Designing an antibody Fv against a PaaI family thioesterase

A lysine sits on a strand of this PaaI family thioesterase from a Deltaproteobacteria bacterium, between a glutamate-rich helix and a partly hydrophobic patch. An antibody Fv, made of VH and VL chains, was modelled against that surface. All structures and outcomes here were computed, and none was measured in a laboratory.

Target: MPEENREEEFEKIAEALSESPYYKHLGMKIVKIRDKSSEAHLVLGAEHKNIWNTIHGGAVASLLDSTCGSSLYSMLDTDEGAITVDLRVNYLAPPREGLMIGKGKFVHRTRNLAWSEAEAYDNDGKLVARAQAIHRIIKRDWGK

Starting Fv: VH: QVQLKQSDAELVKPGASVKISCKASGYDFAFFRTHWVKQKPEQGLDWIGYIRPSDGTIKYNEKFKDKVTLTADKSSSTASMHLNSLTSEDSAVYFCKRSTPINAYWGQGTTLTVSS VL: DILMTQSHKFMSTSVGDRVSITCKASQDVRGFVAWYQQKPGRSPKVLIYSALIRNTGVPDRFTGSGSGTDFTLTISNVQSEDLTDYFCQQDYSYPDTFGVGTKLELK

Folding the sequences together gives this model.
């Protein structure tokens, strides 16, 4: 089945992203990539706080951007990547320390652009924020 | 289905060397790191190191750097750990494992007994 | 090296009780903590990953909590099959390190 063959590909992508310096620095992991969907986790703590001792909106945006981008991989060729060109975040409730879960889905693709959405939930399942993203689809040269 | 099958238990004399193998199936062995872990009776677990077969990257715990050599054979999907200069302190169960962001798949363990 | 400390090597409990096993990291591990269960003669099994998330197939009575340096595995409504060994692990920074383990025993 095509989806079964691609699940290992998605595990590889999730591993590569989760081991990258930015994800390690933030405490963020991509935990699932599936057909037209993704799930990411971010553990919020003291290092994510602003000068007012509340969770910085940029941490939530980082989760949402990563979740949106990760939802695209089932719709990309193996030599394609995606660069964020627009991310709109609606902050619906104050984020809290602890686990935040991003759930993303692919919306639409043209030749060079992709649309996706994501929602961020706290550990109690409360919707904290949602996002829409547009990515530019690029050709990745992995070194021949 | 992800599986890691380890070689049989070993009984060896002090000063000898031993090779413990871990044959992987059900996943892309070359891409994923294979980790090795030591467990002594009534003690905790010690992380030994990993190897990533695709690019040959190896990371050792400094505690084991002079004791252990890690290798991998991509054609047979087999990771191997060579232990040298064995002493009674090396008697333990040794595990290989493959980790993902949300899970760990462990081999069944290989018991090494170093007996004088 | 990041030290993972489980303060109790043994804990006594009864079936039906609630028990909490603690693990303290010597520095902030960004929530990269897993909890394992290990039965005699078997390899470890992941119960909780990312400090907080129950692995697929793990009963709801197992919960993870904590952040920063202080982490807890809680077992509510302890069952007889839960009377075994539990380890925490960090994989934030190499070398990966484990707690020494806590054995749950029947009171």
């Amino acid at each position: 089945m095509p989806e079964e063959n691609r699940e290992e590909e998605f595990e590889k992508i999730a591993e590569a992203l989760s081991e990258s310096p930015y994800y390690k620095h933030l405490g963020m992991k991509i935990v699932k990539i599936r057909d037209k969907s993704s799930e990411a986790h971010l553990v919020l703590g003291a290092e994510h706080k602003n000068i007012w001792n509340t969770i910085h909106g940029g941490a939530v945006a980082s989760l949402l951007d990563s979740t949106c981008g990760s939802s695209l991989y089932s719709m990309l060729d193996t030599d394609e990547g995606a660069i964020t060109v627009d991310l709109r975040v609606n902050y619906l409730a104050p984020p809290r320390e602890g686990l935040m879960i991003g759930k993303g889905k692919f919306v639409h693709r043209t030749r060079n652009l992709a649309w996706s959405e994501a929602e961020a939930y706290d550990n109690d399942g409360k919707l904290v924020a949602r996002a829409q993203a547009i990515h530019r689809i690029i050709k990745r040269d992995w070194g021949k | 289905q992800v599986q890691l099958k380890q070689s049989d238990a070993e009984l060896v004399k002090p000063g000898a060397s031993v090779k413990i193998s871990c044959k992987a199936s059900g996943y892309d062995f070359a891409f994923f790191r294979t980790h090795w872990v030591k467990q002594k009776p009534e003690q905790g677990l010690d992380w030994i190191g990993y190897i990533r077969p695709s690019d040959g990257t190896i990371k050792y715990n400094e505690k084991f750097k002079d004791k252990v050599t890690l290798t991998a054979d991509k054609s047979s999907s087999t990771a191997s750990m060579h232990l040298n200069s064995l002493t009674s302190e090396d008697s333990a169960v040794y595990f290989c494992k493959r980790s993902t962001p949300i899970n760990a798949y462990w081999g069944q363990g290989t018991t090494l007994t170093v007996s004088s | 090296d990041i030290l993972m400390t489980q303060s109790h090597k043994f804990m006594s409990t009864s079936v039906g009780d609630r028990v909490s096993i603690t693990c303290k990291a010597s520095q902030d591990v960004r929530g990269f903590v897993a909890w394992y269960q290990q039965k005699p003669g078997r390899s470890p099994k992941v119960l909780i990953y990312s400090a907080l998330i129950r692995n697929t197939g793990v009963p709801d009575r197992f919960t993870g909590s904590g952040s920063g340096t202080d982490f807890t595995l809680t077992i509510s409504n302890v069952q007889s099959e839960d009377l075994t060994d539990y380890f925490c692990q960090q994989d934030y920074s190499y070398p990966d390190t484990f707690g020494v383990g806590t054995k749950l025993e029947l009171k």

Numbering runs sequentially along each chain rather than following an antibody scheme, and residues without a VH or VL label belong to the target. The lysine, K29, initially met the backbone of VH P101 and the ring of VL F32. Along the helix, VH D28, VH R33 and VH R98 formed salt bridges with K12, E15 and E11, respectively. Each candidate was made from the parent, meaning the best design so far.

The first candidate, VH Y27→W/VL R30→Y, ranked lower than the parent. In CDR-H1, VH Y27 had only grazed E8, but VL R30 in CDR-L1 had paired with E47 and hydrogen-bonded to the backbone of H25. Tyrosine cannot supply that positive charge, a possible cost, although the candidate could not be placed reliably enough to read its contacts.

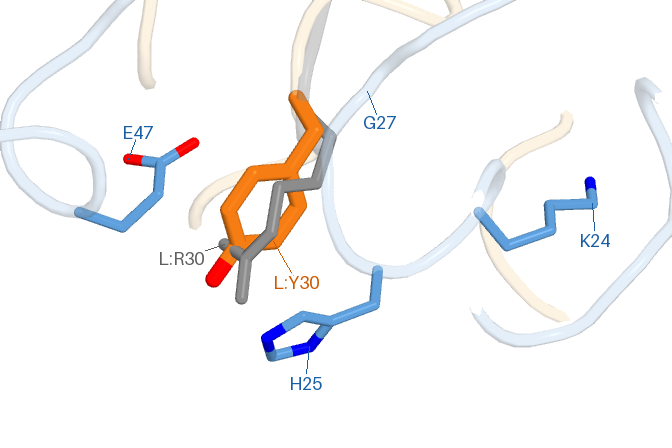
VL R30→Y is overlaid on the parent's pose, with the old side chain gray, the new one orange and target K24, H25, G27 and E47 blue. The close-ups each come from a single predicted structure, whose polar contacts are dashed; the description keeps to bonds found in a majority of the models.

VH F31→Y/VL Y49→T came out behind in the prediction. VH F31 had rested against K12 and E15, while the framework residue VL Y49 lay at the fringe of V31 and H41. No dependable pose emerged, so it remained unclear whether the added hydroxyl or the lost framework ring mattered more.

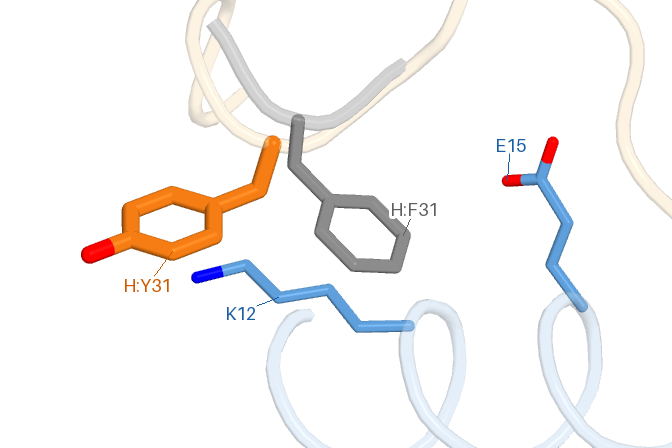
VH F31→Y is shown beside target K12 and E15.

VH P101→T/VL F32→Y was far superior by the score and became the parent. In CDR-H3, the threonine kept the backbone bond to K29, added backbone and side-chain hydrogen bonds to E15, and settled against S18, E19 and K29. Unlike proline, threonine has a backbone NH and a hydroxyl to offer a carboxylate. The tyrosine preserved the ring's contacts with K24, G27 and K29 and bonded to the backbone of Y23.

Nearby, VH T100 met E15, VL S50 bonded to K29 and VL Y92 gained a backbone bond with K24, while VH R33 gave up its bridge to E15. The richer polar network plausibly explained the gain, but neither replacement was tested alone.

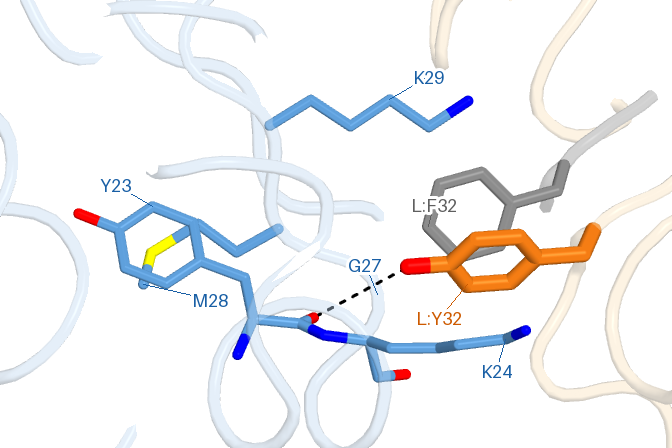
VL F32→Y appears among target Y23, K24, G27, M28 and K29.

With VH R52→Y/VL Y49→E, the design ranked far lower. VH R52 in CDR-H2 had formed a salt bridge with E19, and VL Y49 had brushed K29, V31 and H41. Neither new residue held a lasting contact. VH R33 regained E15, but CDR-H1 lost packing against K12 and E15. Removing a positive charge beside the acidic helix may have contributed.

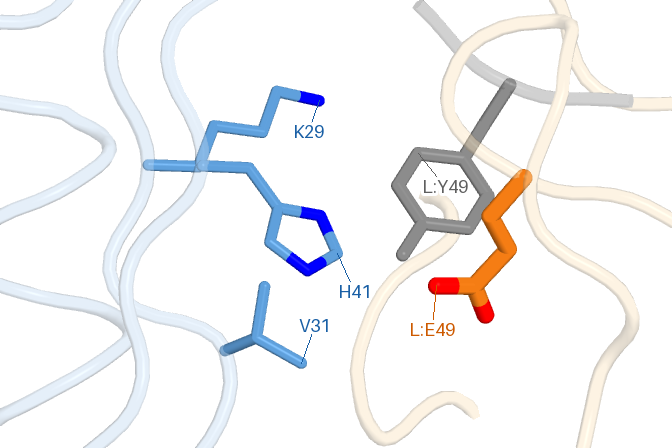
VL Y49→E is drawn with target K29, V31 and H41.

VH D28→N/VL L52→P fell far behind in the prediction. The aspartate had paired with K12 and made a backbone bond to E8, while the CDR-L2 leucine had lain against V43 and G98. Asparagine lacks the charge, and proline shortens the side chain and restricts the loop. Either could have hurt, but the modelled placement was too uncertain to tell.

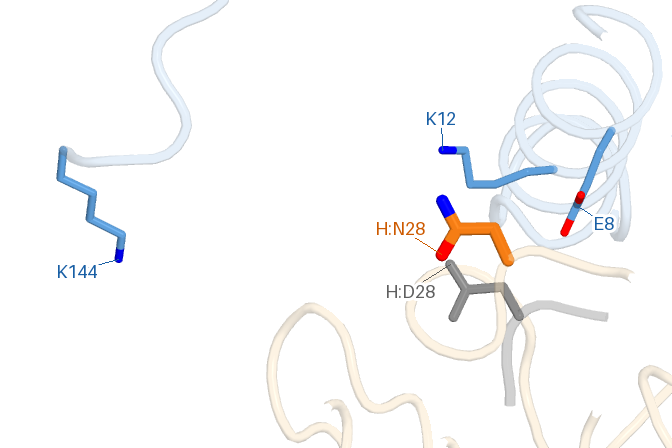
VH D28→N is shown with target E8, K12 and K144.

The pair VH T101→P/VL Y32→I proved far inferior by the score. The restored proline touched E15 and S18 and kept the backbone bond to K29, but made no hydrogen bonds to E15. Isoleucine reached only G27, where tyrosine had also covered K24 and K29, and VL S50 lost its bond to K29. Both hydrogen-bond donors and a broad, flat ring seemed to suit this region.

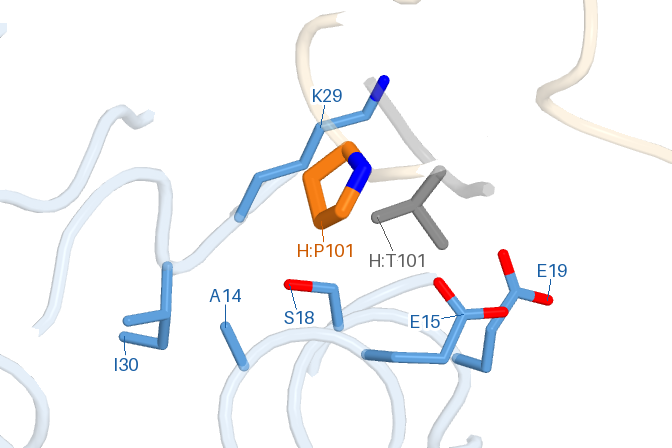
VH T101→P appears with target A14, E15, S18, E19, K29 and I30.

A much lower rank followed VH R98→N/VH S99→V, neighbouring replacements in CDR-H3. The short, neutral asparagine found no stable partner where arginine had bridged to E11. Valine, like the serine before it, only skimmed E15, and VH T100 slipped off that glutamate. The missing salt bridge was the most visible explanation, though valine may also have altered the loop.

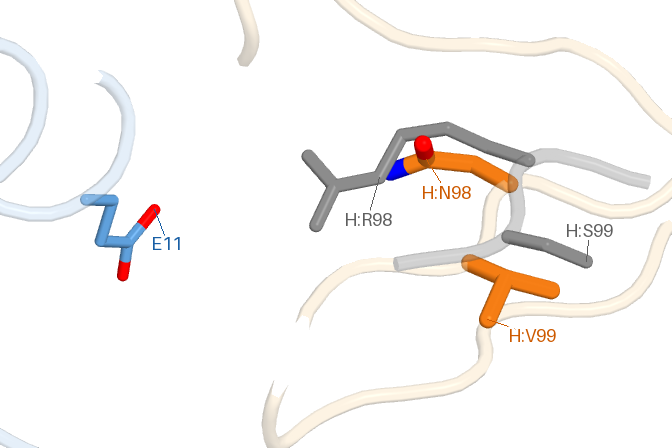
VH R98→N/VH S99→V is drawn with target E11.

VH R33→Y/VH T100→Y came out far behind the parent. By then VH R33 was paired with E19, and VH T100 sat against E15. The prediction gave no trustworthy arrangement for the tyrosines. Lost charge and extra bulk against the helix were both reasonable suspects.

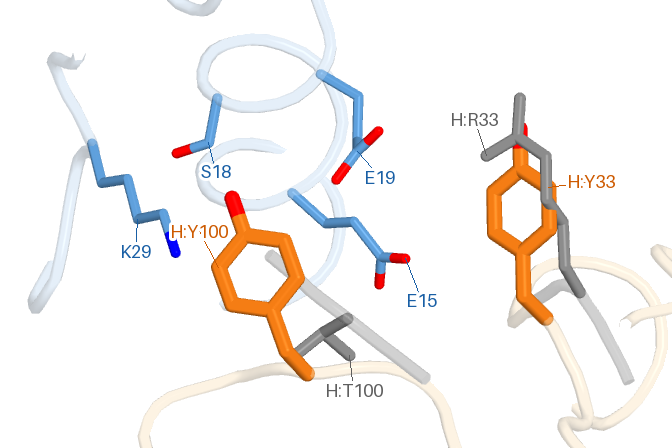
VH R33→Y/VH T100→Y is shown near target E15, S18, E19 and K29.

By the score, VH F31→D/VH T101→Y was greatly inferior. The first replacement put a negative charge where a ring had leaned on K12 and E15. The second put a large ring where threonine had bonded to E15 and K29. Repulsion and crowding were plausible, but there was no reliable pose to confirm either.

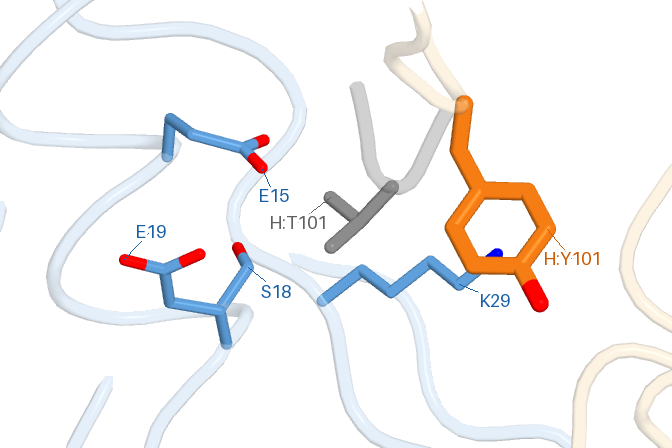
VH T101→Y is overlaid on the parent's pose beside target E15, S18, E19 and K29.

VH R33→K/VL D28→R ranked higher, and both replacements were carried forward. Lysine maintained the salt bridge to E19, and VH T101 gained packing against E15. In CDR-L1, the aspartate had sat close to the similarly charged E47, whereas arginine lightly touched A46 and E47. Relief of that repulsion may have helped even without a firm new contact, although the lysine's share could not be separated.

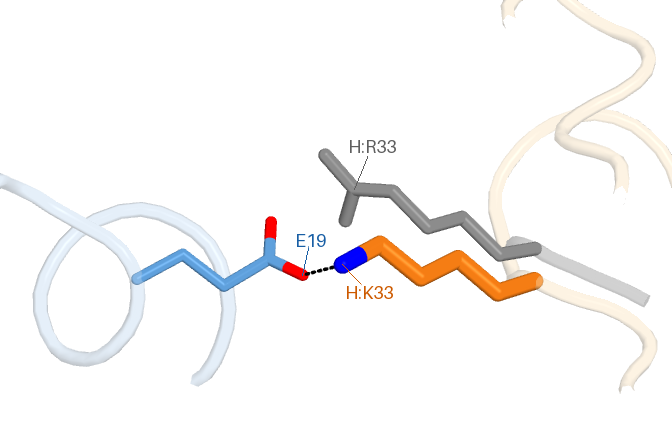
VH R33→K appears beside target E19.

The prediction put VH D28→N/VL Y92→R far behind this new parent. Asparagine retained the backbone bond to E8 but lost the salt bridge and packing with K12. In CDR-L3, arginine still lay against K24 and bonded to its backbone. Some contacts appeared elsewhere, but VH R52 let go of E19, and VH F31 and VH T100 left E15. Both candidates carrying VH N28 had fared badly, suggesting that the charge facing K12 mattered.

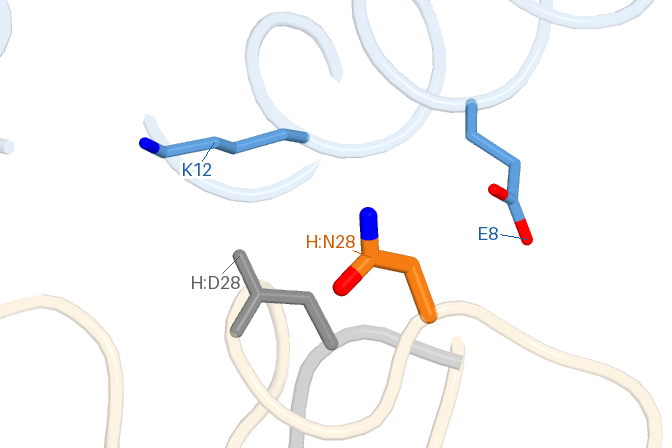
VH D28→N is drawn with target E8 and K12.

VL Y32→F/VL Y92→R ranked much lower. Phenylalanine covered K24, G27 and K29 just as tyrosine had, and the parent already lacked the bond to Y23, so local contacts revealed little cost in removing the hydroxyl. This time the arginine lost hold of K24. The disturbance apparently spread to VH, where VH R52 lost E19, VH T100 left E15 and VH T101 lost its side-chain bond to E15.

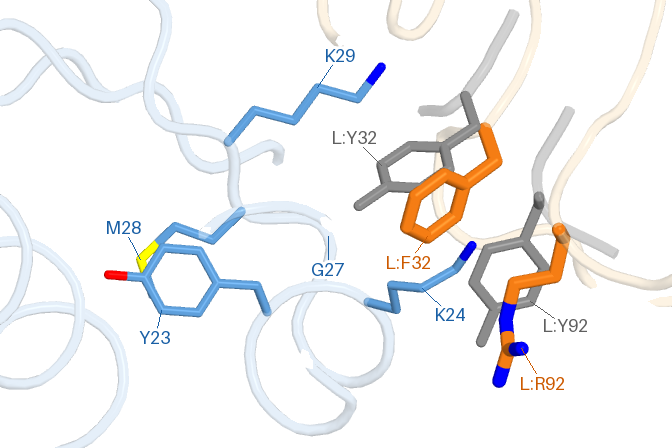
VL Y32→F/VL Y92→R is shown among target Y23, K24, G27, M28 and K29.

VH A104→S/VL I53→V came out ahead in the prediction and became the parent. Neither alanine nor serine at that CDR-H3 position engaged the target consistently, and the smaller valine in CDR-L2 met H41 and L99 as isoleucine had. The contacts did not explain the improvement.

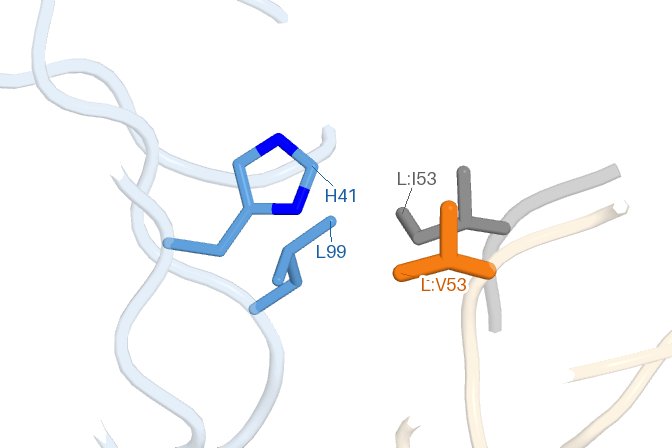
VL I53→V appears against target H41 and L99.

VH K33→M/VL Y32→F was far inferior by the score. Methionine, long but uncharged, gave up the E19 salt bridge and merely brushed E15. Phenylalanine again kept the ring's contacts, yet VH T100 left E15, and VH T101 lost its side-chain bond to E15 and its packing against K29. VH D28 also came near the like-charged E8. The lost bridge was a likely cost, while the recurring losses at E15 hinted that the tyrosine hydroxyl helped indirectly.

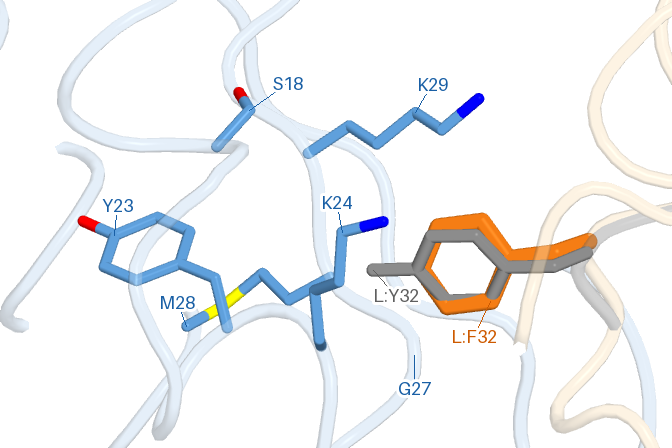
VL Y32→F is drawn with target S18, Y23, K24, G27, M28 and K29.

The best design overall therefore carried VH R33→K/P101→T/A104→S and VL D28→R/F32→Y/I53→V. It ranked far higher than the start and had a confidently predicted interface, in which VL R28 now formed a salt bridge with E47.

Final Fv: VH: QVQLKQSDAELVKPGASVKISCKASGYDFAFFKTHWVKQKPEQGLDWIGYIRPSDGTIKYNEKFKDKVTLTADKSSSTASMHLNSLTSEDSAVYFCKRSTTINSYWGQGTTLTVSS VL: DILMTQSHKFMSTSVGDRVSITCKASQRVRGYVAWYQQKPGRSPKVLIYSALVRNTGVPDRFTGSGSGTDFTLTISNVQSEDLTDYFCQQDYSYPDTFGVGTKLELK

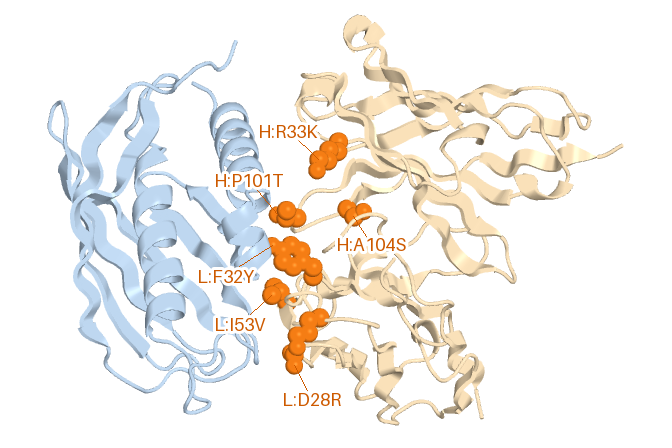
The whole final complex is shown with the target pale blue, the binder pale orange and the side chains that differ from the start as orange spheres.

The predictions favored a binder that matched this target's charges locally: acidic VH D28 facing K12, basic VH R98 facing E11, basic VH K33 facing E19, and VL R28 and VL R30 beside E47. At the centre, they favored small, polar side chains, with VH T100 against E15, VH T101 bonding to E15 and K29, and VL S50 bonding to K29. Tyrosines suited VL 32, across K24, G27 and K29, and VL 92, beside K24. Hydrophobic contacts completed the surface, with VH F31 and VH F32 against K12, VH I102 on V31, and VL L52 and VL V53 over the patch around L99.

Because replacements always came in pairs, the warnings about individual positions were inferences. Designs fared worse when they removed a salt-bridging charge, put bulky rings at VH 100 or VH 101, introduced proline into the contacting loops, or gave up the tyrosines at VL 32, VL 49 or VL 92.